# Designing a nanobody against a PepSY domain-containing protein

Target, from a Gammaproteobacteria bacterium: MVSPTWLLLPKLALAESDHDLARELKQAGDIMSLEKILEKAQQLHPGHVLEVELERKELRYIYEIETVDTRGNVWEMQFDAKTAELLNSNQEK

Starting nanobody: QVQLVESGGGLVQAGGSLRLSCAASGRGVQLLGRGWFRQAPGKEREFVAVVFTLDGSTDYAHSVKGRFTISRDNAKNTVYLQMNSLKPEDTAVYYCAVVFRYRGRPSALYWGQGTQVTVSS

A model of the two together, with the target as the first chain:
Amino acid sequence: MVSPTWLLLPKLALAESDHDLARELKQAGDIMSLEKILEKAQQLHPGHVLEVELERKELRYIYEIETVDTRGNVWEMQFDAKTAELLNSNQEK
Amino acid sequence: QVQLVESGGGLVQAGGSLRLSCAASGRGVQLLGRGWFRQAPGKEREFVAVVFTLDGSTDYAHSVKGRFTISRDNAKNTVYLQMNSLKPEDTAVYYCAVVFRYRGRPSALYWGQGTQVTVSS
Repeated sequence: MVSPTWLLLPKLALAESDHDLARELKQAGDIMSLEKILEKAQQLHPGHVLEVELERKELRYIYEIETVDTRGNVWEMQFDAKTAELLNSNQEK
Repeated sequence: QVQLVESGGGLVQAGGSLRLSCAASGRGVQLLGRGWFRQAPGKEREFVAVVFTLDGSTDYAHSVKGRFTISRDNAKNTVYLQMNSLKPEDTAVYYCAVVFRYRGRPSALYWGQGTQVTVSS
């Protein structure tokens, strides 16, 4: 009898995230991976990642990514979590 | 594409010490933090310690502050967890991780297969 591989994958994925993030990802459903979003953020404003948030606004989910570049500028970017489309990019004061 | 390899786990008496090591490879890991999470039997995985590449700042779970120390060796792309004054409640599988802040709290983006630490009374 061969064990279904799918039973193992969901448990491993959930166990690899912190509690709040894992819950929010499950609630959001079919969205782009954070890795893909971070790759896009680096293309726009290269730098160290300071903060990540996943927010729900009305009918969609938005990744909010905050980075700091080598000049010390802090950037906040918002991406549609389903499509990875950049929605907003602001330098923080 | 990111690979994390833990080592240094084992069996130790309460009050003893262990040093865990984690070597990392892969693109992009240098833009995030490196750290450790653990999972005890019957419990959810919990944060232990992190060091961030940007400024070398560290953070620790309250349960391990003063007993555990995270450090890094930039030349080897390796982080270490020095665990002192070990208690039976530190028994867990310890996972090395690439870490980011999610809503201000440490969360893992990638992690390895884990290494068992068992602390006997």

Residues are numbered sequentially along each chain, not by an antibody scheme. The site centres on the target's strand residues H48 to E55, with V68 nearby. Helices contribute L21, E24, L34, E35, L38 and Q42, and loops add H19, D20 and G47.

All structures and binding outcomes here are computed predictions, not measurements. Each variant changes the nanobody and is compared with the running best, initially the starting sequence.

## 1. L31I/R103Y

In CDR1, L31 touches target Q42 and pairs backbones with V49. In CDR3, R103 forms salt bridges with target E24 and E55 and hydrogen-bonds along the strand. What do isoleucine and tyrosine do here?

Prediction: Binding is expected to be far weaker, and no reliable pose emerges. Losing the salt bridges may contribute, but the two changes cannot be separated.

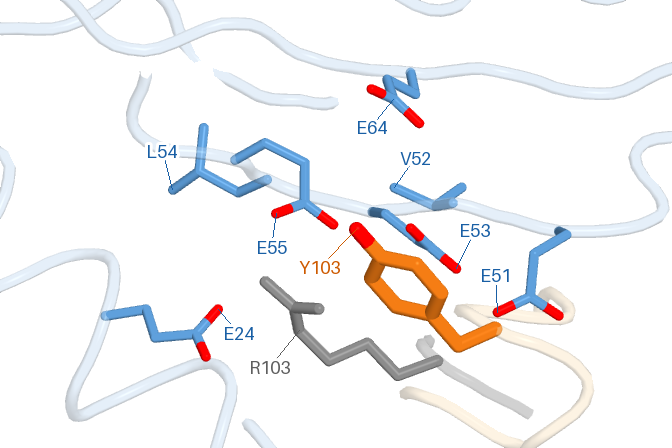
R103Y near target E24, E53 and E55, with the old side chain gray, the new one orange and target residues blue. In every panel, a dashed line is a polar contact in that particular model; a bond that most other predictions lack is treated as absent in the text.

## 2. L31H/L54D

L31 lies against target Q42, and CDR2's L54 against target H48 and V68. What follows when both leucines become polar?

Prediction: The variant is predicted to bind much worse, without a dependable pose. Aspartate beside a valine could be costly, since it gives up water without gaining a charged partner.

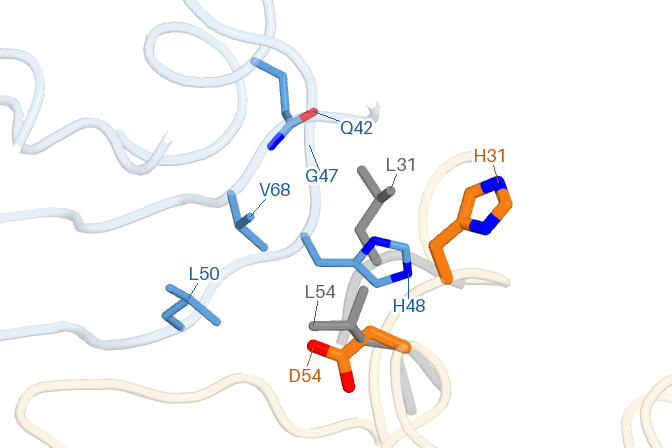
L31H/L54D with target Q42, H48 and V68.

## 3. R103S/G104D

R103 bridges to target E24 and E55, while the backbone of G104 hydrogen-bonds to target E51. How do serine and aspartate compare?

Prediction: This pair is expected to reduce affinity sharply, and the model cannot place the nanobody with confidence. Removing a positive charge and adding a negative one plausibly sets up repulsion from the target's glutamates.

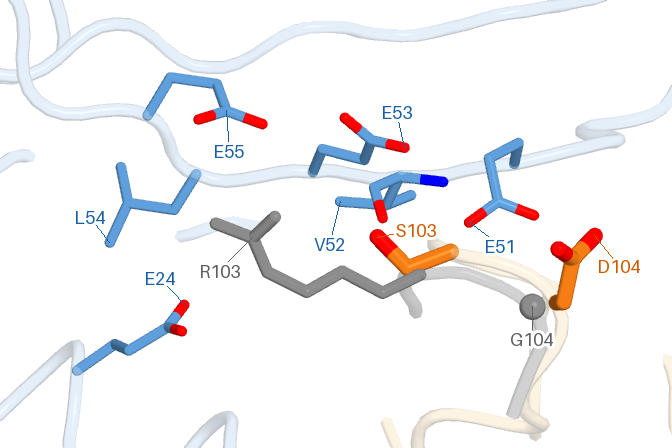
R103S/G104D with target E24, E51 and E55.

## 4. L31I/Y102V

L31 contacts target Q42 and V49. CDR3's Y102 covers target L21, E24 and V52 to L54, hydrogen-bonding to E24 and the L54 backbone. What is the effect of two branched aliphatic replacements?

Prediction: Predicted binding is far weaker, with no trustworthy pose. Valine probably cannot span the surface the tyrosine covers, though L31I may share the cost.

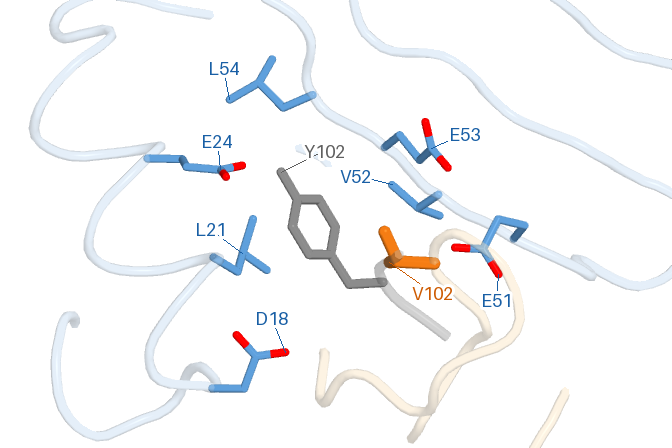
Y102V with target L21, E24, V52 and L54.

## 5. R103G/P106L

R103 engages the target's strand and glutamates, whereas P106, also in CDR3, only grazes target D18. What do glycine and leucine bring?

Prediction: The nanobody is predicted to bind far worse and finds no convincing placement. Adding glycine and removing proline may loosen the loop, besides deleting the arginine's contacts.

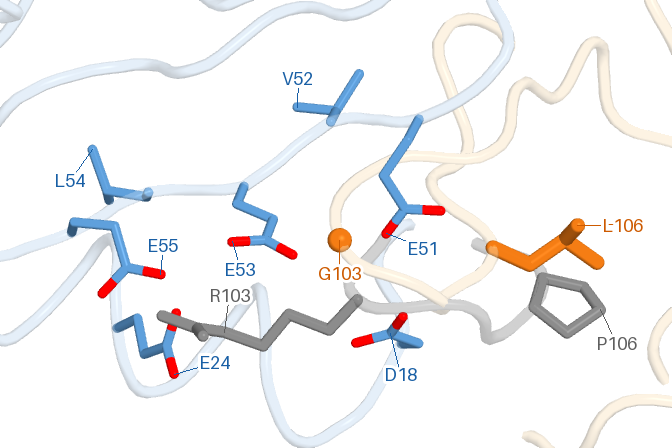
R103G/P106L with target D18, E24 and E55.

## 6. L32Y/R103Y

CDR1's L32 rests on target V49, and R103 pairs with target E24 and E55. How do two tyrosines fare?

Prediction: The pair is expected to enhance affinity and becomes the running best. Y32 reaches target L38 as well as V49. Y103 gives up the salt bridges but keeps the strand hydrogen bonds and E53 contact. Nanobody Q30 gains a backbone hydrogen bond to target H48, while Y102 loses target E24. Since R103Y also appears in variant 1, the wider reach of Y32 is a plausible contributor, though it is not tested alone.

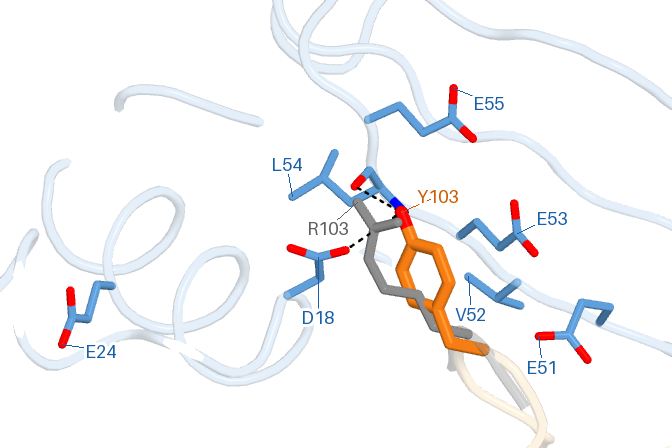
R103Y with target E24, E51, E53 and E55.

## 7. L54I/Y103K

Nanobody L54 touches target H48 and V68, and Y103 lies over target E53. What comes of a leucine isomer and a restored positive charge?

Prediction: Predicted binding is about the same, so the running best stays. In a shifted pose, I54 keeps the same partners and K103 restores both salt bridges. Exposed ion pairs may gain little over interactions with water.

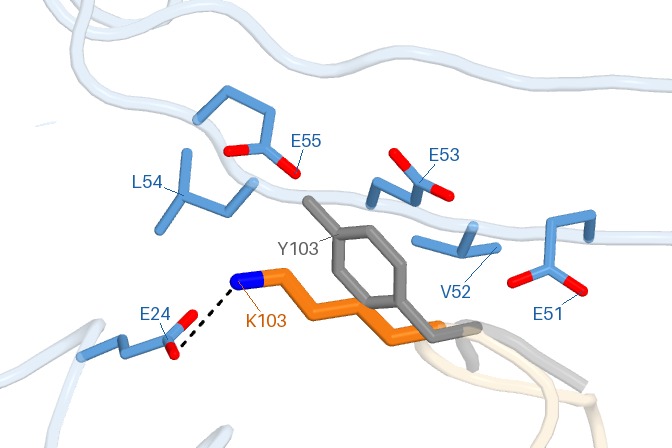
Y103K with target E24, E53 and E55.

## 8. L31I/L54F

L31 now touches target G47 and H48 and pairs with V49. Nanobody L54 still meets target H48 and V68. What do isoleucine and phenylalanine do?

Prediction: This variant is predicted to bind better and becomes the running best. The pose adjusts, I31 contacts target Q42 and G47 while keeping its backbone pairing, and F54 adds target L50. Y102 also regains its hydrogen bond to target E24. The ring may fill the nonpolar patch more fully. Both changes from variant 1 are now present, so their effect appears to depend on context.

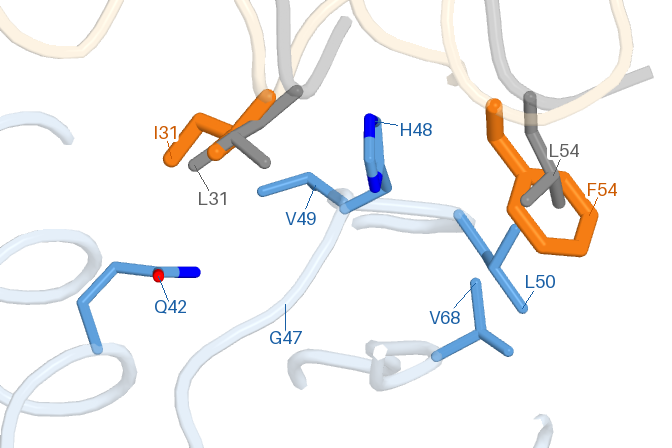
L31I/L54F with target Q42, G47, H48, L50 and V68.

## 9. I31T/Y103L

I31 sits against target Q42 and G47. Y103 touches target H19 and E53 and hydrogen-bonds along the strand. How do threonine and leucine compare?

Prediction: The changes are expected to reduce affinity greatly. T31 keeps the same partners, but L103 trades target H19 for D18 and loses the hydrogen bond to the target's L54 backbone. Y102 picks up that bond while losing its own to target E24. These modest differences do not readily explain so large a drop.

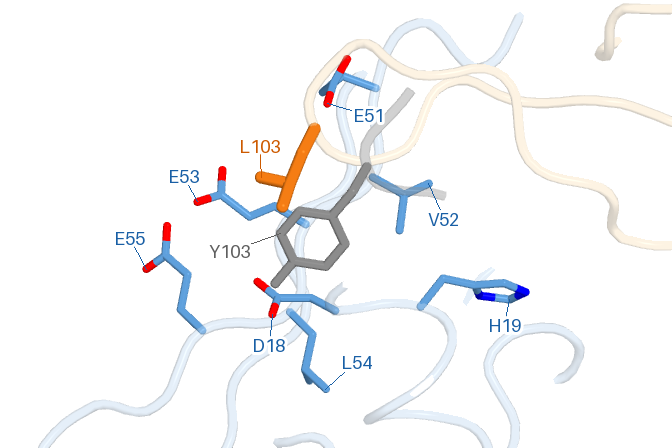
Y103L with target D18, H19, E53 and L54.

## 10. Y102L/Y103H

Y102 spans target H19, L21, E24 and V52 to L54, while Y103 touches H19 and E53. What happens when leucine and histidine replace them?

Prediction: Predicted binding is weaker. The pose moves and L102 touches only target V52. H103 keeps the strand hydrogen bonds and contacts target L14, E53 and L54. The shrunken footprint at 102 is the likelier cause.

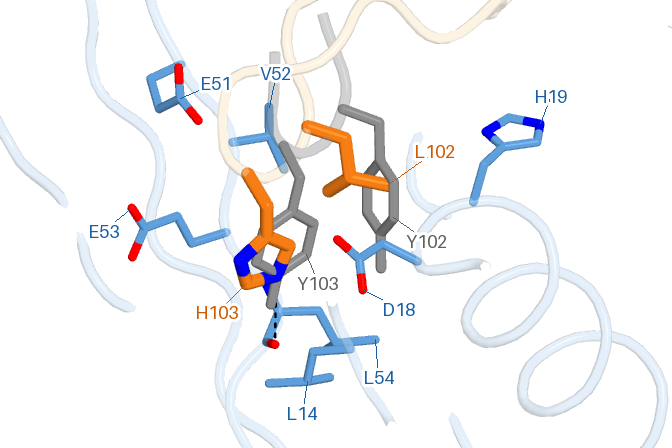
Y102L/Y103H with target L14, V52, E53 and L54.

## 11. F54H/Y102Q

F54 covers target H48, L50 and V68, and Y102 links the target's helix and strand. What is the result of smaller, more polar side chains at both?

Prediction: The variant is predicted to bind far worse, and its pose is unresolved. Both replacements offer less nonpolar surface, which may undermine two contact patches at once.

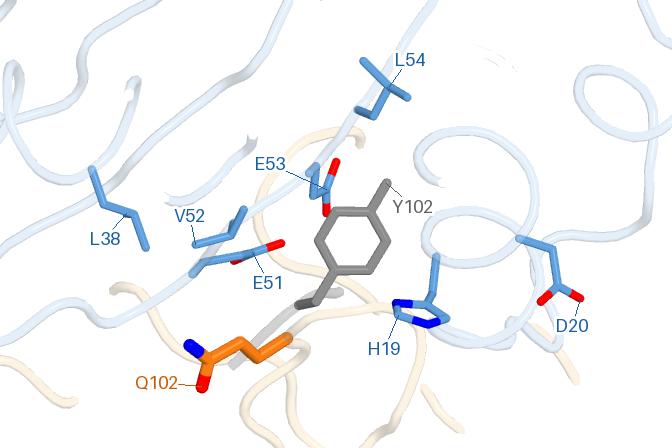
Y102Q with target H19, V52, E53 and L54.

## 12. Y103N/L109M

Y103 contacts target H19 and E53, and CDR3's L109 leans on target E35 and L38. How do asparagine and methionine fare?

Prediction: Affinity is expected to fall steeply. In an altered pose, N103 retains only its backbone bonds to target E51 and V52, and M109 merely brushes L38. Nanobody F100 also loses target L21. Backbone pairing seems insufficient without the surrounding packing.

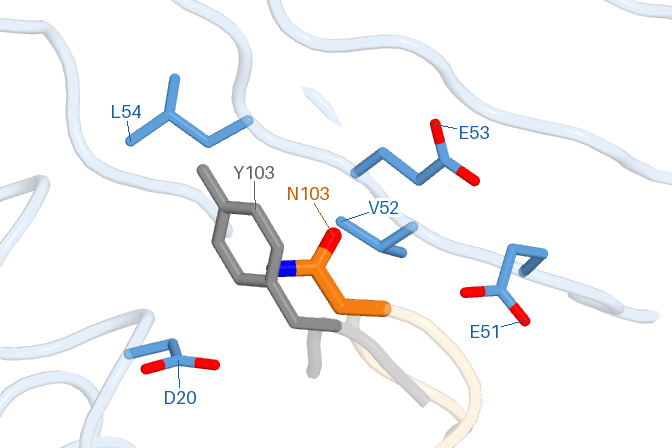
Y103N with target E51, V52 and E53.

## 13. F54Y/G104K

F54 contacts target H48, L50 and V68, and G104 bonds to target E51 through its backbone. What do an added hydroxyl and a lysine do?

Prediction: This pair is predicted to bind worse. Both positions keep their partners, and K104 makes no salt bridge. The pose shifts, however, taking F100 and Y102 off target L21 and breaking the Y102 bond to target E24. A side chain at 104 may disturb the loop, although F54Y could also contribute.

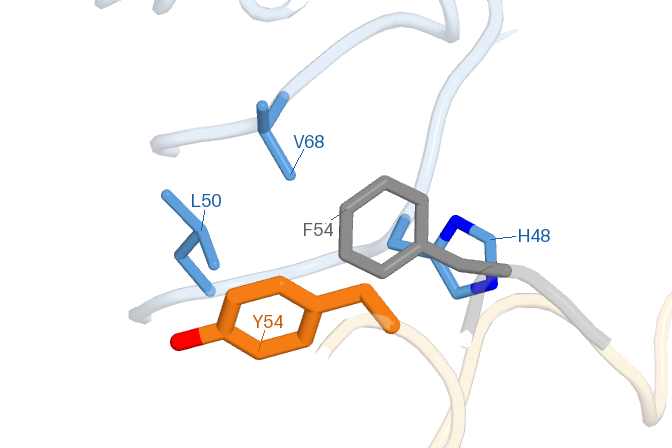
F54Y with target H48, L50 and V68.

## 14. F100I/R105K

In CDR3, F100 touches target L21, L34 and V52, and R105 forms a salt bridge with target D18. What follows from isoleucine and lysine?

Prediction: Predicted binding is stronger, making this the running best. I100 touches only target V52, K105 just skims H19 and D20, and nanobody S107 gains target L21. The changed residues make fewer contacts, so these do not explain the gain. The smaller side chain at 100 may let the loop settle more comfortably.

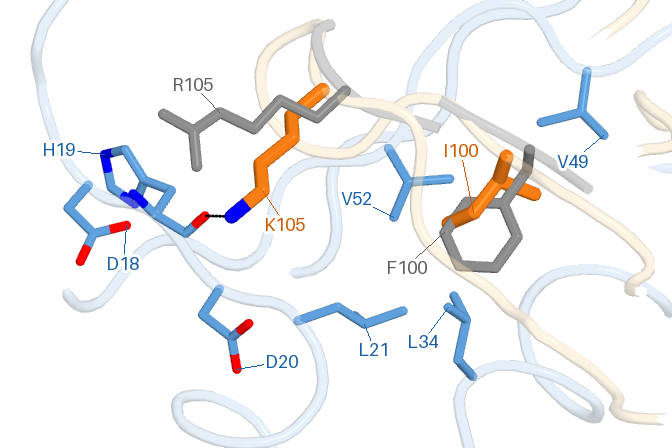
F100I/R105K with target D18, L21, L34 and V52.

## 15. R101Q/K105Y

CDR3's R101 pairs backbones with target V52, and K105 lightly contacts target H19 and D20. What happens with neutral residues at both?

Prediction: The changes are expected to reduce affinity markedly. Q101 keeps the pairing and touches target E51, but Y105 finds no lasting partner. The pose shifts and L109 loses target L34. Removing two positive charges may weaken overall attraction to this acidic site.

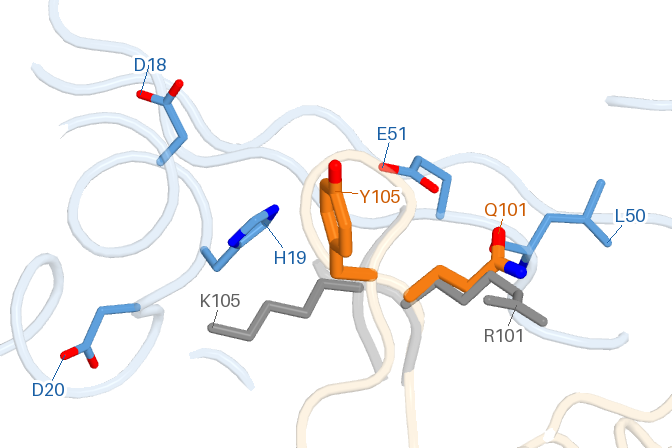
R101Q/K105Y with target H19, D20 and E51.

## 16. Y102F/Y103R

Y102 hydrogen-bonds to target E24 amid broad packing, and Y103 touches target H19 and E53. How do phenylalanine and the original arginine compare?

Prediction: The nanobody is predicted to bind much worse. In a displaced pose, F102 keeps target L21 and V52 to L54 but loses H19, D20 and E24. R103 bridges to target E24 while losing its H19 and E53 packing. The missing hydroxyl may matter, but it is not tested alone.

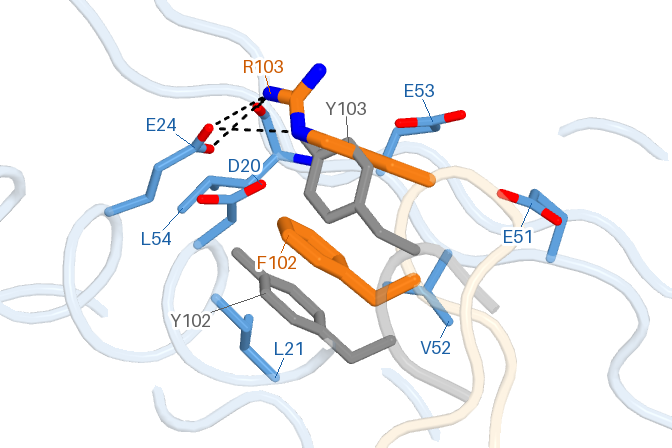
Y102F/Y103R with target L21, E24 and E53.

## 17. Y103W/Y110W

Y103 lies against target H19 and E53, and CDR3's Y110 against target E35. What do two larger rings do?

Prediction: Predicted binding is weaker. W110 still contacts target E35, while W103 exchanges H19 for E55 and loses the bond to the target's L54 backbone. Y102 also leaves target H19. The extra bulk may fit this edge of the site less well.

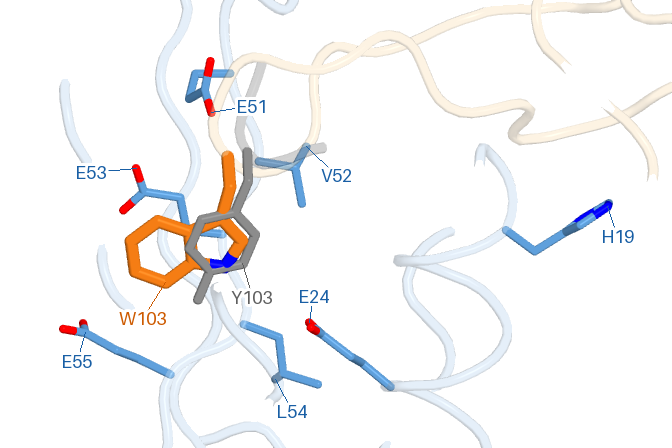
Y103W with target H19, E53, L54 and E55.

## 18. Y32V/Y103D

Y32 covers target L38 and V49, and Y103 runs beside target E51 and E53. What is the effect of valine and aspartate?

Prediction: Affinity is expected to drop sharply, and no credible pose is found. Valine probably falls short of target L38, while aspartate brings negative charge among glutamates.

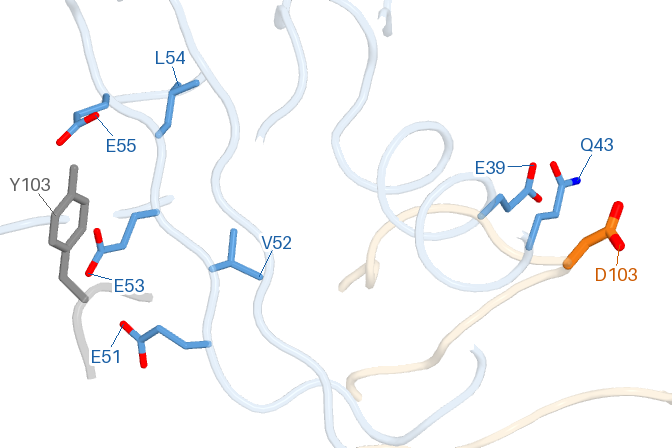
Y103D with target E51, E53 and E55.

## 19. I31V/Y103R

I31 contacts target Q42 and G47, and Y103 contacts target H19 and E53. How does a shorter side chain at 31 combine with arginine?

Prediction: The variant is predicted to bind worse. V31 keeps the same partners. R103 bridges to target E24 but gives up the H19 and E53 packing, and Y102 loses H19 too. As in variant 16, the salt bridge seems not to repay the lost contacts.

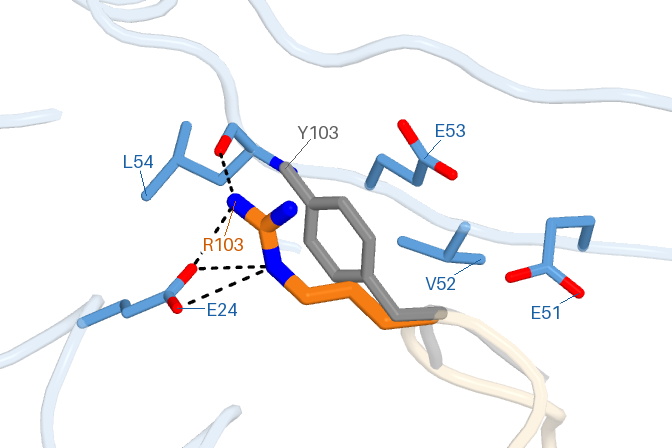
Y103R with target E24, E51 and E53.

## The resulting design

The best design overall is variant 14: QVQLVESGGGLVQAGGSLRLSCAASGRGVQIYGRGWFRQAPGKEREFVAVVFTFDGSTDYAHSVKGRFTISRDNAKNTVYLQMNSLKPEDTAVYYCAVVIRYYGKPSALYWGQGTQVTVSS

It carries L31I/L32Y/L54F/F100I/R103Y/R105K, has a confidently modelled interface and is predicted to bind far better than the start.

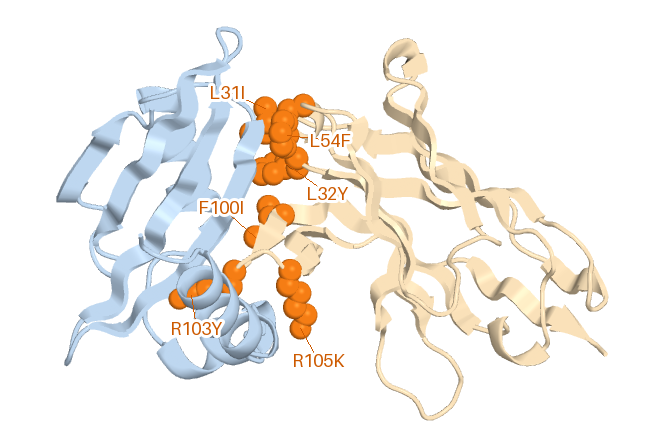
The final complex, with the target pale blue, the nanobody pale orange and side chains that differ from the start as orange spheres.

## What this target wants

The predictions favor a nanobody that pairs backbones with the target's strand, through position 31 to V49 and positions 101 and 103 to V52, with side chains packed around those bonds. Y102 has the broadest footprint, joining target L21 and E24 to the strand, and every variant replacing it is predicted to bind worse. Tyrosine is also favored at 103, although lysine is tolerated in one pairing.

Elsewhere, the predictions favor isoleucine at 31, tyrosine at 32 against target L38 and V49, and phenylalanine at 54 over target H48, L50 and V68. They also favor isoleucine at 100, glycine at 104, positive charges at 101 and 105, and L109 and Y110 against the helix around target E35.

They argue against aspartate near the strand's glutamates, small polar residues at 54 or 103, and giving up packing for a salt bridge. Because all changes come in pairs, each preference for a single residue remains an inference.